# Designing a minibinder against a Persicobacter STAS/SEC14 domain protein

The target was a STAS/SEC14 domain-containing protein from Persicobacter.

Target sequence: MIVFQTEYVDLIYNTEFQAVELIWKDVFTTEEYQKTVDEALRLMRVKKLSRWISDLRGLPSPPDHSLTWIGQQRFERVRKIPAMEVILITGTKASIMIYGQKMADILDKKFPNAHIQLEINRKNAHLWFQSPYQNTYRHPSLI

Starting binder sequence: SEKLIKKILLELARMIYEATSREEFEEALAEARKIRRIFKENGIPQDNIKIVEDLEGETKEQLAQ

Modelled complex:
Amino acid sequence: MIVFQTEYVDLIYNTEFQAVELIWKDVFTTEEYQKTVDEALRLMRVKKLSRWISDLRGLPSPPDHSLTWIGQQRFERVRKIPAMEVILITGTKASIMIYGQKMADILDKKFPNAHIQLEINRKNAHLWFQSPYQNTYRHPSLI
Amino acid sequence: SEKLIKKILLELARMIYEATSREEFEEALAEARKIRRIFKENGIPQDNIKIVEDLEGETKEQLAQ
Repeated sequence: MIVFQTEYVDLIYNTEFQAVELIWKDVFTTEEYQKTVDEALRLMRVKKLSRWISDLRGLPSPPDHSLTWIGQQRFERVRKIPAMEVILITGTKASIMIYGQKMADILDKKFPNAHIQLEINRKNAHLWFQSPYQNTYRHPSLI
Repeated sequence: SEKLIKKILLELARMIYEATSREEFEEALAEARKIRRIFKENGIPQDNIKIVEDLEGETKEQLAQ
């Protein structure tokens, strides 16, 4: 279900996986990034979600200013989410793979109780959520 | 292992992303071709070889500019 839609991002309530899902489509400003993150966090709070999917494959270039903004945020309420899971879908464009790893590194530092993963495609991200016999994510890293 | 494969792919992506000269792109291309050959010889799944091929293609596009 699309909750918020712009030319640079779709924010989706993914009811199949009980996740917020961001599909990035174009360049954005820091203010647009902040607004999008605020809306996604509000949705997580209202729907009591602990899963975040960020699909980076549509980005035309690495938005390094988002790394700076994320690094500056305290996220006190988000840090309290038990077993938070974040999947970043990078695709195979080298610049976006490196951006995804940089973001994952920042998120790992900010959210020590969260599970942060990079995946190349949507299929692999969804397979992780559909594994009924584990109850935990497999944690491969692109490091 | 899957962890080692992902590390190799990330290191290749970093070489391509950080390249700023023709010589550096040529090094990245040679590395991509070497990785692709090694993956094929060791029976690494095609999905991982495809990623290397995509990165190789990106490097070739840079060299053609």

All structures and binding changes described here are computational predictions, not experimental observations.

Design 1. K6E and E58S were made in the starting binder, which served as the first reference. Lys6, in helix 1, had formed a salt bridge with target Glu119, while Glu58, in helix 3, had packed against target Ala94 and hydrogen-bonded to its backbone. The prediction was that the pair probably impaired binding severely. No reliable bound arrangement emerged, and both were dropped. Glu6 might repel Glu119, and serine might be too short to reach Ala94, but the effects could not be separated.

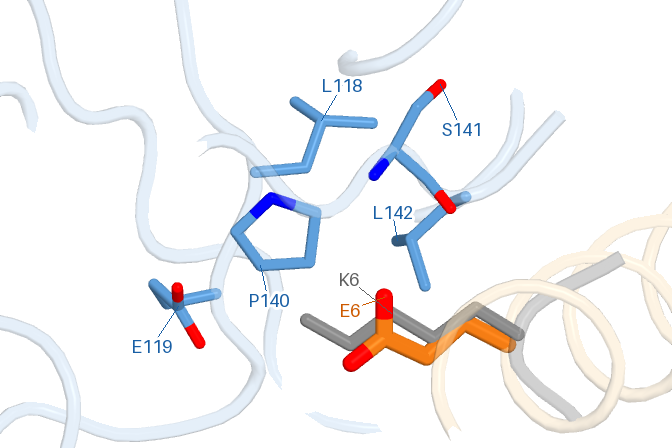
K6E overlaid on the earlier pose near target Leu118 and Glu119, with the old side chain gray, the new one orange and target residues blue. Dashes in these pictures mark polar contacts in a single prediction; the text goes by what most predictions agree on, which may be fewer bonds.

Design 2. E2H and K6Q replaced Glu2, which had no steady target contact, and Lys6, the partner of target Glu119. With these included, the binder was expected to track the reference closely. His2 only grazed Glu119, and Gln6 hydrogen-bonded to the backbone of target Leu118. The salt bridge therefore seemed dispensable, perhaps because another polar contact could stand in. The reference stayed.

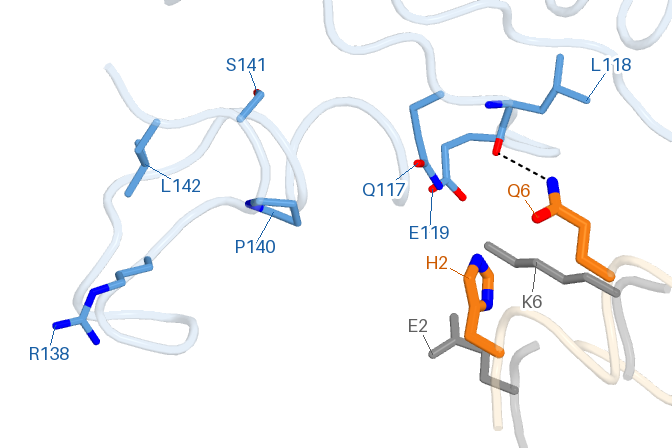
K6Q and E2H near target Gln117, Leu118 and Glu119.

Design 3. Y17V replaced a helix 1 tyrosine that had rested against target Pro62, Ser95 and Ile98. The short version from the prediction: likely better binding. Val17 packed against target Ala94 and Ser95, giving up Pro62. A compact hydrophobic side chain may have let the binder sit more comfortably against this target helix than a large ring did. This design became the reference.

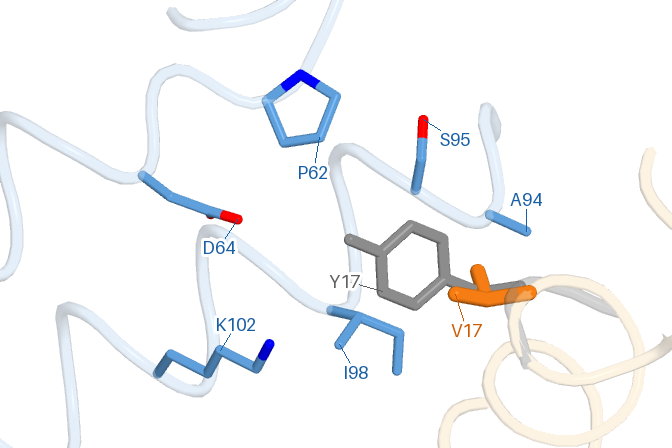
Y17V near target Pro62, Ala94, Ser95 and Ile98.

Design 4. L10G removed a helix 1 side chain that lay against target Met97 and Gln101. For predicted binding, the substitution was strongly detrimental. The binder could no longer be placed with confidence, and Leu10 was retained. Glycine offers no side chain for packing, and its flexibility tends to destabilize helices, so either effect could have contributed.

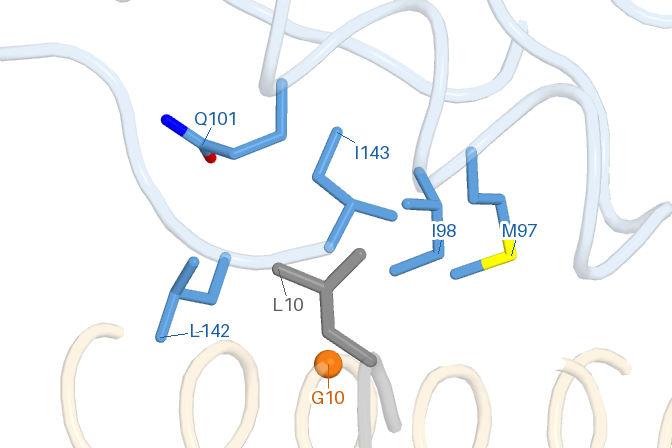
L10G near target Met97, Ile98 and Gln101.

Design 5. D54M and L55I altered neighbors in helix 3. Asp54 had packed against and hydrogen-bonded to target Thr92, and Leu55 had touched target Ala94. Together they probably impaired binding greatly, according to the model. No dependable pose was found, and neither was kept. Methionine could not reproduce aspartate's hydrogen bond, and isoleucine branches closer to the backbone than leucine, which might have upset the fit. Either could have been responsible.

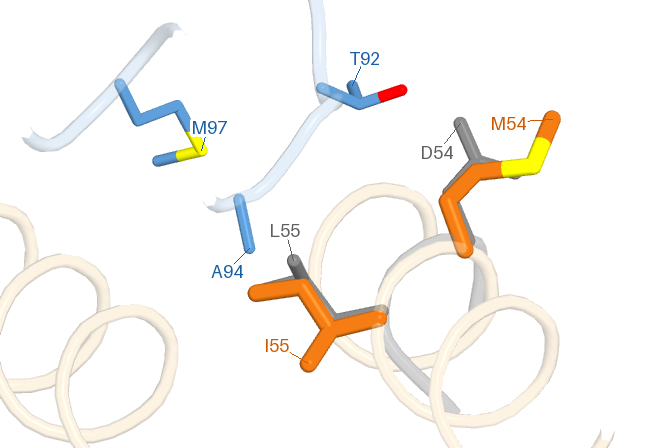
D54M and L55I near target Thr92, Ala94 and Met97.

Design 6. D54Q changed only the aspartate that hydrogen-bonded to Thr92, in a target loop. As long as it was included, the binder was predicted to underperform the reference. Gln54 still packed against Thr92 and still made a hydrogen bond, so the contacts did not explain the decline. Aspartate's charge or its shorter, less flexible side chain may have mattered. Asp54 stayed.

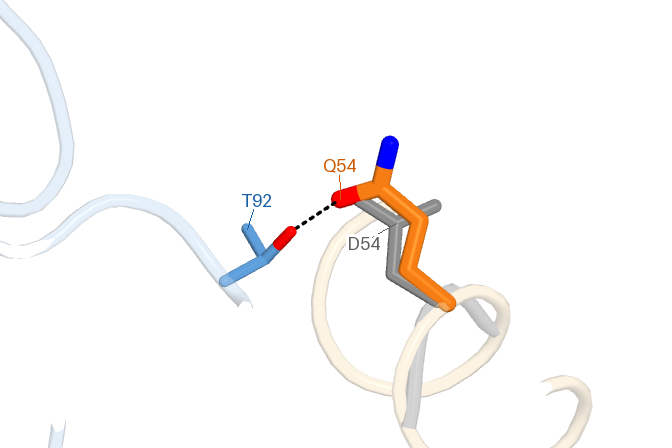
D54Q beside target Thr92.

Design 7. A13I and R14I were both in helix 1. Ala13 had nestled against target Ala94, Met97 and Ile98, and Arg14 had leaned on Ile98. The computed verdict, in short: likely much worse binding. The model settled on no convincing complex, and the pair was discarded. Where even alanine reaches the surrounding target residues, isoleucine may have no room, although the loss of Arg14 could also have counted.

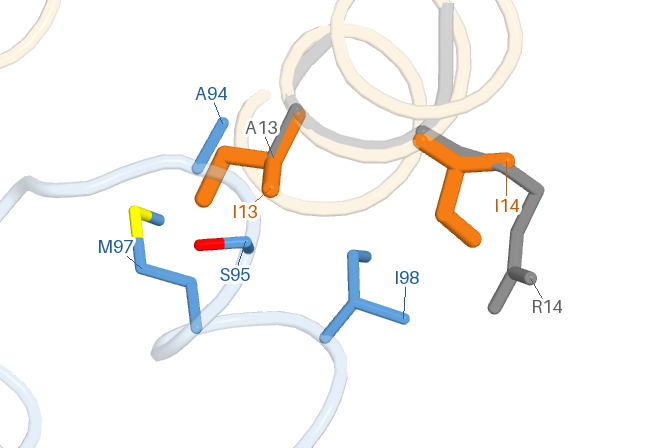
A13I and R14I overlaid on the earlier pose near target Ala94, Met97 and Ile98.

Design 8. K6F came with A13S. In this reference Lys6 only brushed target Gln117, Leu118 and Glu119, while Ala13 sat against target Ala94, Met97 and Ile98. For modelled binding, the combination was highly detrimental. The binder shifted, with Phe6 packing against Met97 and Leu118, and Ser13 keeping Ala94 and Ile98 but losing Met97. The ring may have pulled the helix out of place, or the serine hydroxyl may have suited its nonpolar surroundings poorly. Neither was carried forward.

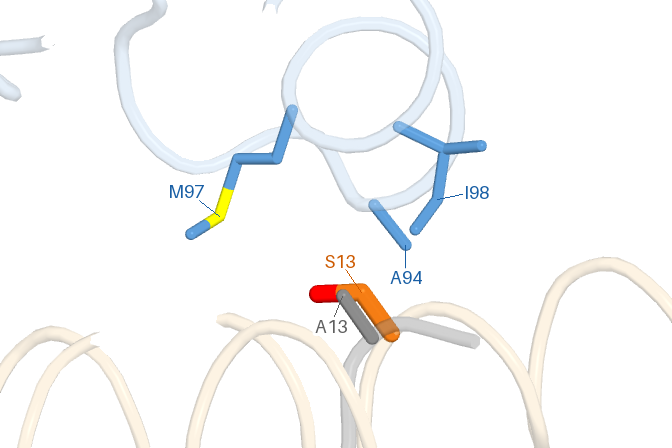
A13S near target Ala94, Met97 and Ile98.

Design 9. L10Y and K34R replaced Leu10, which touched target Met97 and Gln101, and Lys34, a helix 2 residue with no stable target contact. The pair probably improved binding, by the model's estimate. Tyr10 kept leucine's partners and also reached target Leu118, while binder Arg14 gained a hydrogen bond to Gln101. Arg34 stayed away from the target. The ring's broader coverage was thus the likelier explanation, though it was not tested alone. Both substitutions entered the reference.

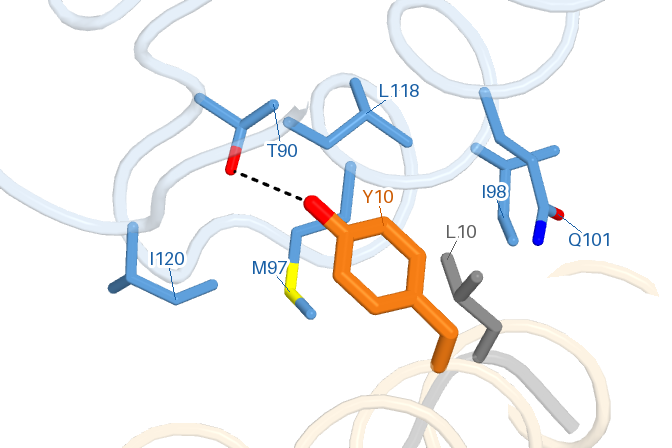
L10Y near target Met97, Gln101 and Leu118.

Design 10. R14Q and V17H changed Arg14, which packed against target Ile98 and hydrogen-bonded to target Gln101, and Val17, which touched target Ala94, Ser95 and Ile98. With both present, the binder was expected to fall far short of the reference. Gln14 retained Ile98 but lost the hydrogen bond, and His17 retained Ser95 and Ile98 but lost Ala94. Glutamine's shorter reach and histidine's bulkier, more polar ring were both plausible causes. The reference was unchanged.

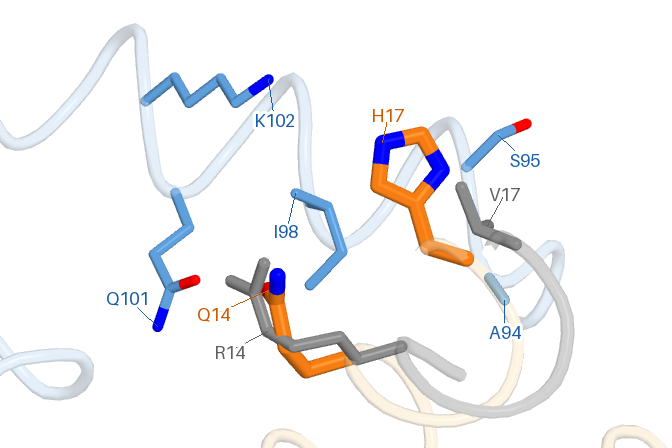
V17H and R14Q near target Ala94, Ser95, Ile98 and Gln101.

Design 11. D47E and I51V were made in helix 3, where Asp47 had just skimmed target Lys123 and Ile51 had packed against target Thr92 and Ile120. The predicted result, in brief: likely better binding. Glu47 hydrogen-bonded to target Asn124, and Val51 kept isoleucine's partners. Glutamate's extra methylene may have brought the acid within reach, and valine may have eased the packing, but their shares were unknown. This design became the reference.

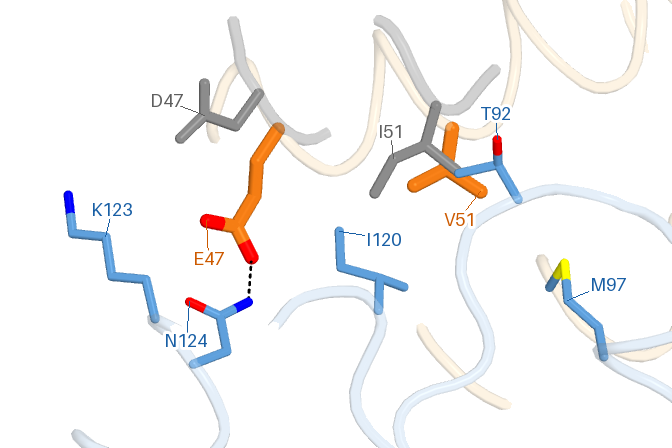
I51V and D47E near target Thr92, Ile120, Lys123 and Asn124.

Design 12. A13Y and E58T replaced Ala13, which faced target Ala94, Met97 and Ile98, and Glu58, which packed against Ala94 and hydrogen-bonded to its backbone. For computed binding, the pair was severely detrimental. No trustworthy pose resulted, and both were rejected. Tyrosine was probably too large for the space alanine filled, and threonine may have been too short to replace glutamate. The pattern echoed designs 7 and 1, again without isolating either position.

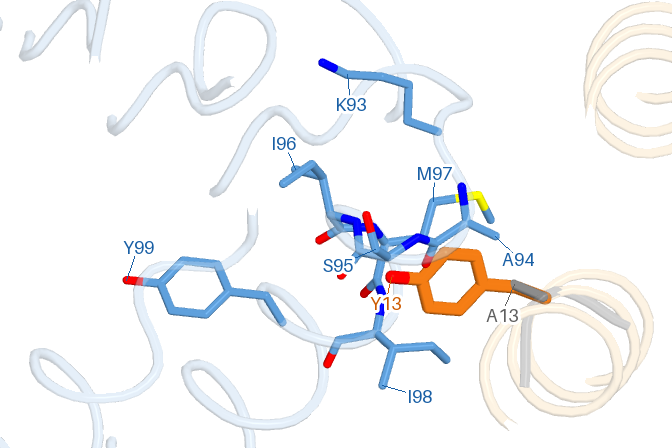
A13Y overlaid on the earlier pose near target Ala94, Met97 and Ile98.

Design 13. Y10R and I16L changed Tyr10, which covered target Met97, Gln101 and Leu118, and Ile16, which touched target Ala94. On the model's account, they probably weakened binding a great deal. The binder's position became uncertain, and neither was adopted. Putting a charge against methionine and leucine seemed the more disruptive change, although leucine's different shape at position 16 could not be ruled out.

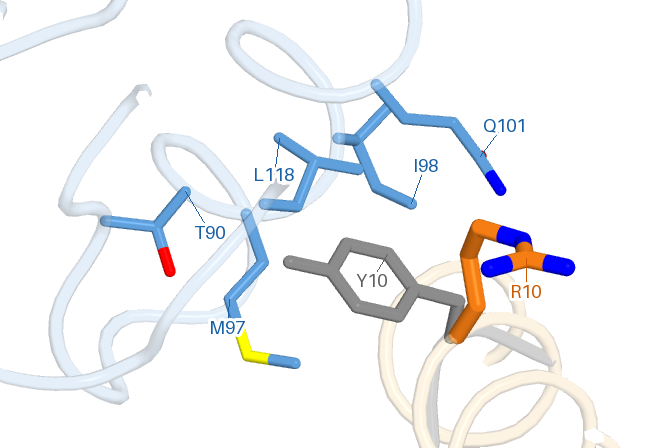
Y10R overlaid on the earlier pose near target Met97, Gln101 and Leu118.

Design 14. I8T replaced a helix 1 residue that made no lasting contact with the target. With it included, the binder was predicted to keep pace with the reference. Thr8 made no steady contact either, which suggested that a modest change outside the interface was tolerated. Ile8 was retained.

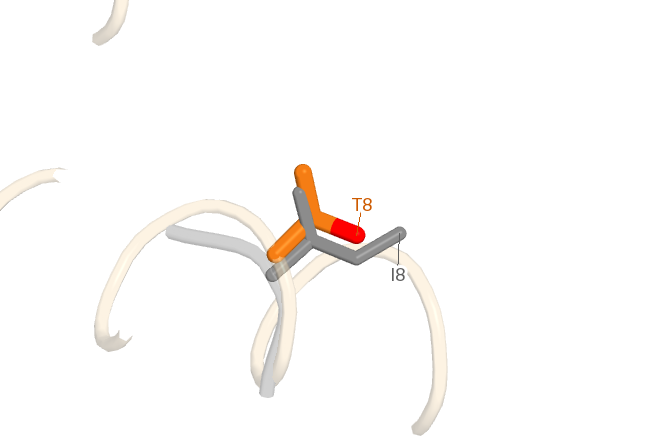
I8T, with no target residue close enough to be drawn.

Design 15. K6Y was paired with Y10F. Here Lys6 had hydrogen-bonded to the backbone of target Leu118 and formed a salt bridge with target Glu119, while Tyr10 had packed against target Met97, Gln101 and Leu118. The short version from the model: likely no change. Phe10 kept the same partners, suggesting that the ring mattered more than the hydroxyl. Tyr6 hydrogen-bonded to target Glu119 and Asn124 and packed against Glu119 and Ile120, possibly compensating for the lost lysine. Opposing effects could have cancelled, and the reference stood.

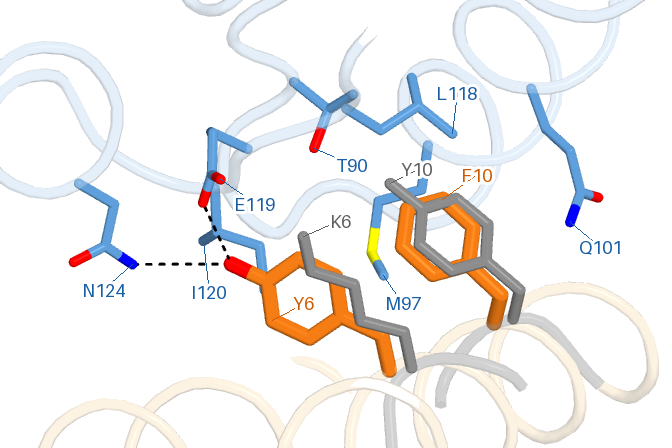
Y10F and K6Y near target Met97, Gln101, Leu118, Glu119 and Asn124.

Design 16. N48D changed a helix 3 asparagine that had no consistent target partner. For predicted binding, it was neutral. Asp48 also stayed off the target. Neighboring binder Glu47 gained a hydrogen bond to target Asn121, but an added contact need not bring a net gain, especially where water can make similar bonds. The substitution was not kept.

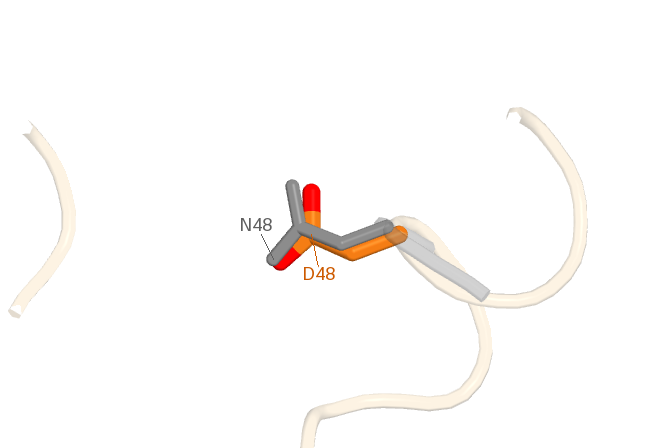
N48D, with no target residue near enough to be shown.

Design 17. V17Q and L55V replaced Val17, which lay against target Ala94, Ser95 and Ile98, and Leu55, which lay against target Ala94 and Met97. The model indicated that they probably impaired binding badly. Gln17 kept valine's partners and added a hydrogen bond to the Ser95 backbone, but Val55 hardly reached Ala94. Binder Glu47 gained packing with target Ile120, and binder Val51 with Met97. Meanwhile, binder Tyr10, Ala13 and Ile16 lost target Leu118, Met97 and Ala94, respectively. The new contacts apparently could not offset this looser hydrophobic packing, whichever substitution caused it. Both were dropped.

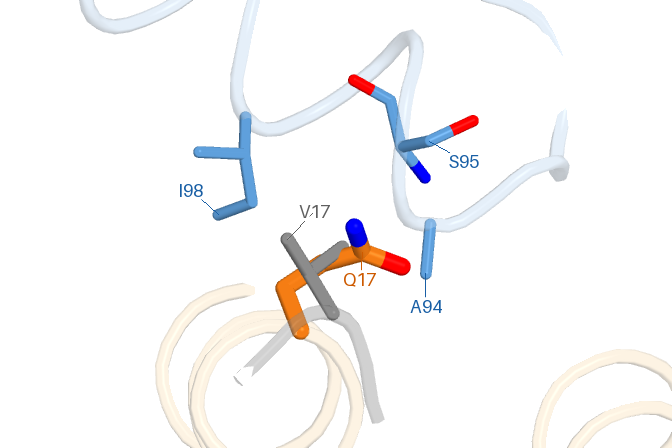
V17Q near target Ala94, Ser95 and Ile98.

The best binder overall was design 11, carrying L10Y, Y17V, K34R, D47E and I51V. It had a confidently modelled interface and was predicted to bind far better than the starting binder.

Final binder sequence: SEKLIKKILYELARMIVEATSREEFEEALAEARRIRRIFKENGIPQENIKVVEDLEGETKEQLAQ

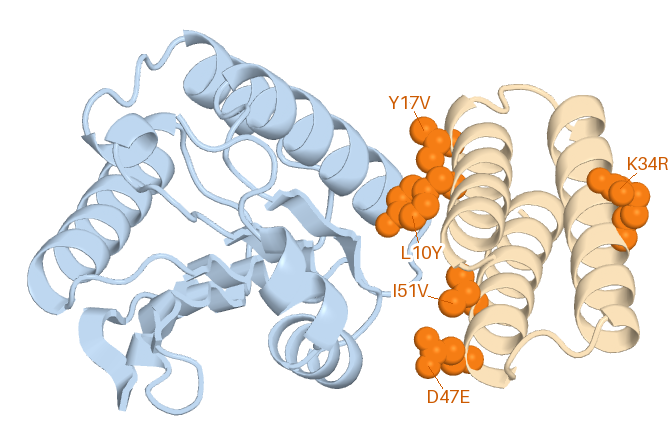
The final complex, with the target pale blue, the binder pale orange and the side chains that differ from the start as orange spheres.

The predictions favored close packing by binder helices 1 and 3 around target Ala94, Met97 and Ile98. In helix 1, that meant an aromatic ring at position 10 reaching target Leu118, a small alanine at 13 and a compact valine at 17, supported by Ile16 and by Arg14 hydrogen-bonding to target Gln101. Position 6 was more accommodating, with lysine, glutamine or tyrosine each making polar contacts to the target strand at Leu118 and Glu119.

In helix 3, the predictions favored aspartate at 54 beside target Thr92, and the combination of Glu47 reaching target Asn124 with Val51 against target Thr92 and Ile120. Leu55 and Glu58, both against target Ala94, appeared worth preserving.

The clearest substitutions to avoid were glycine at 10, glutamine at 54 and a return to tyrosine at 17. Paired substitutions argued less directly against an acid or phenylalanine at 6, a charge at 10, bulk or polarity at 13, polar residues at 17, and shorter or beta-branched side chains at 55 and 58. Extra hydrogen bonds were no guarantee of better predicted binding, particularly when hydrophobic packing was lost.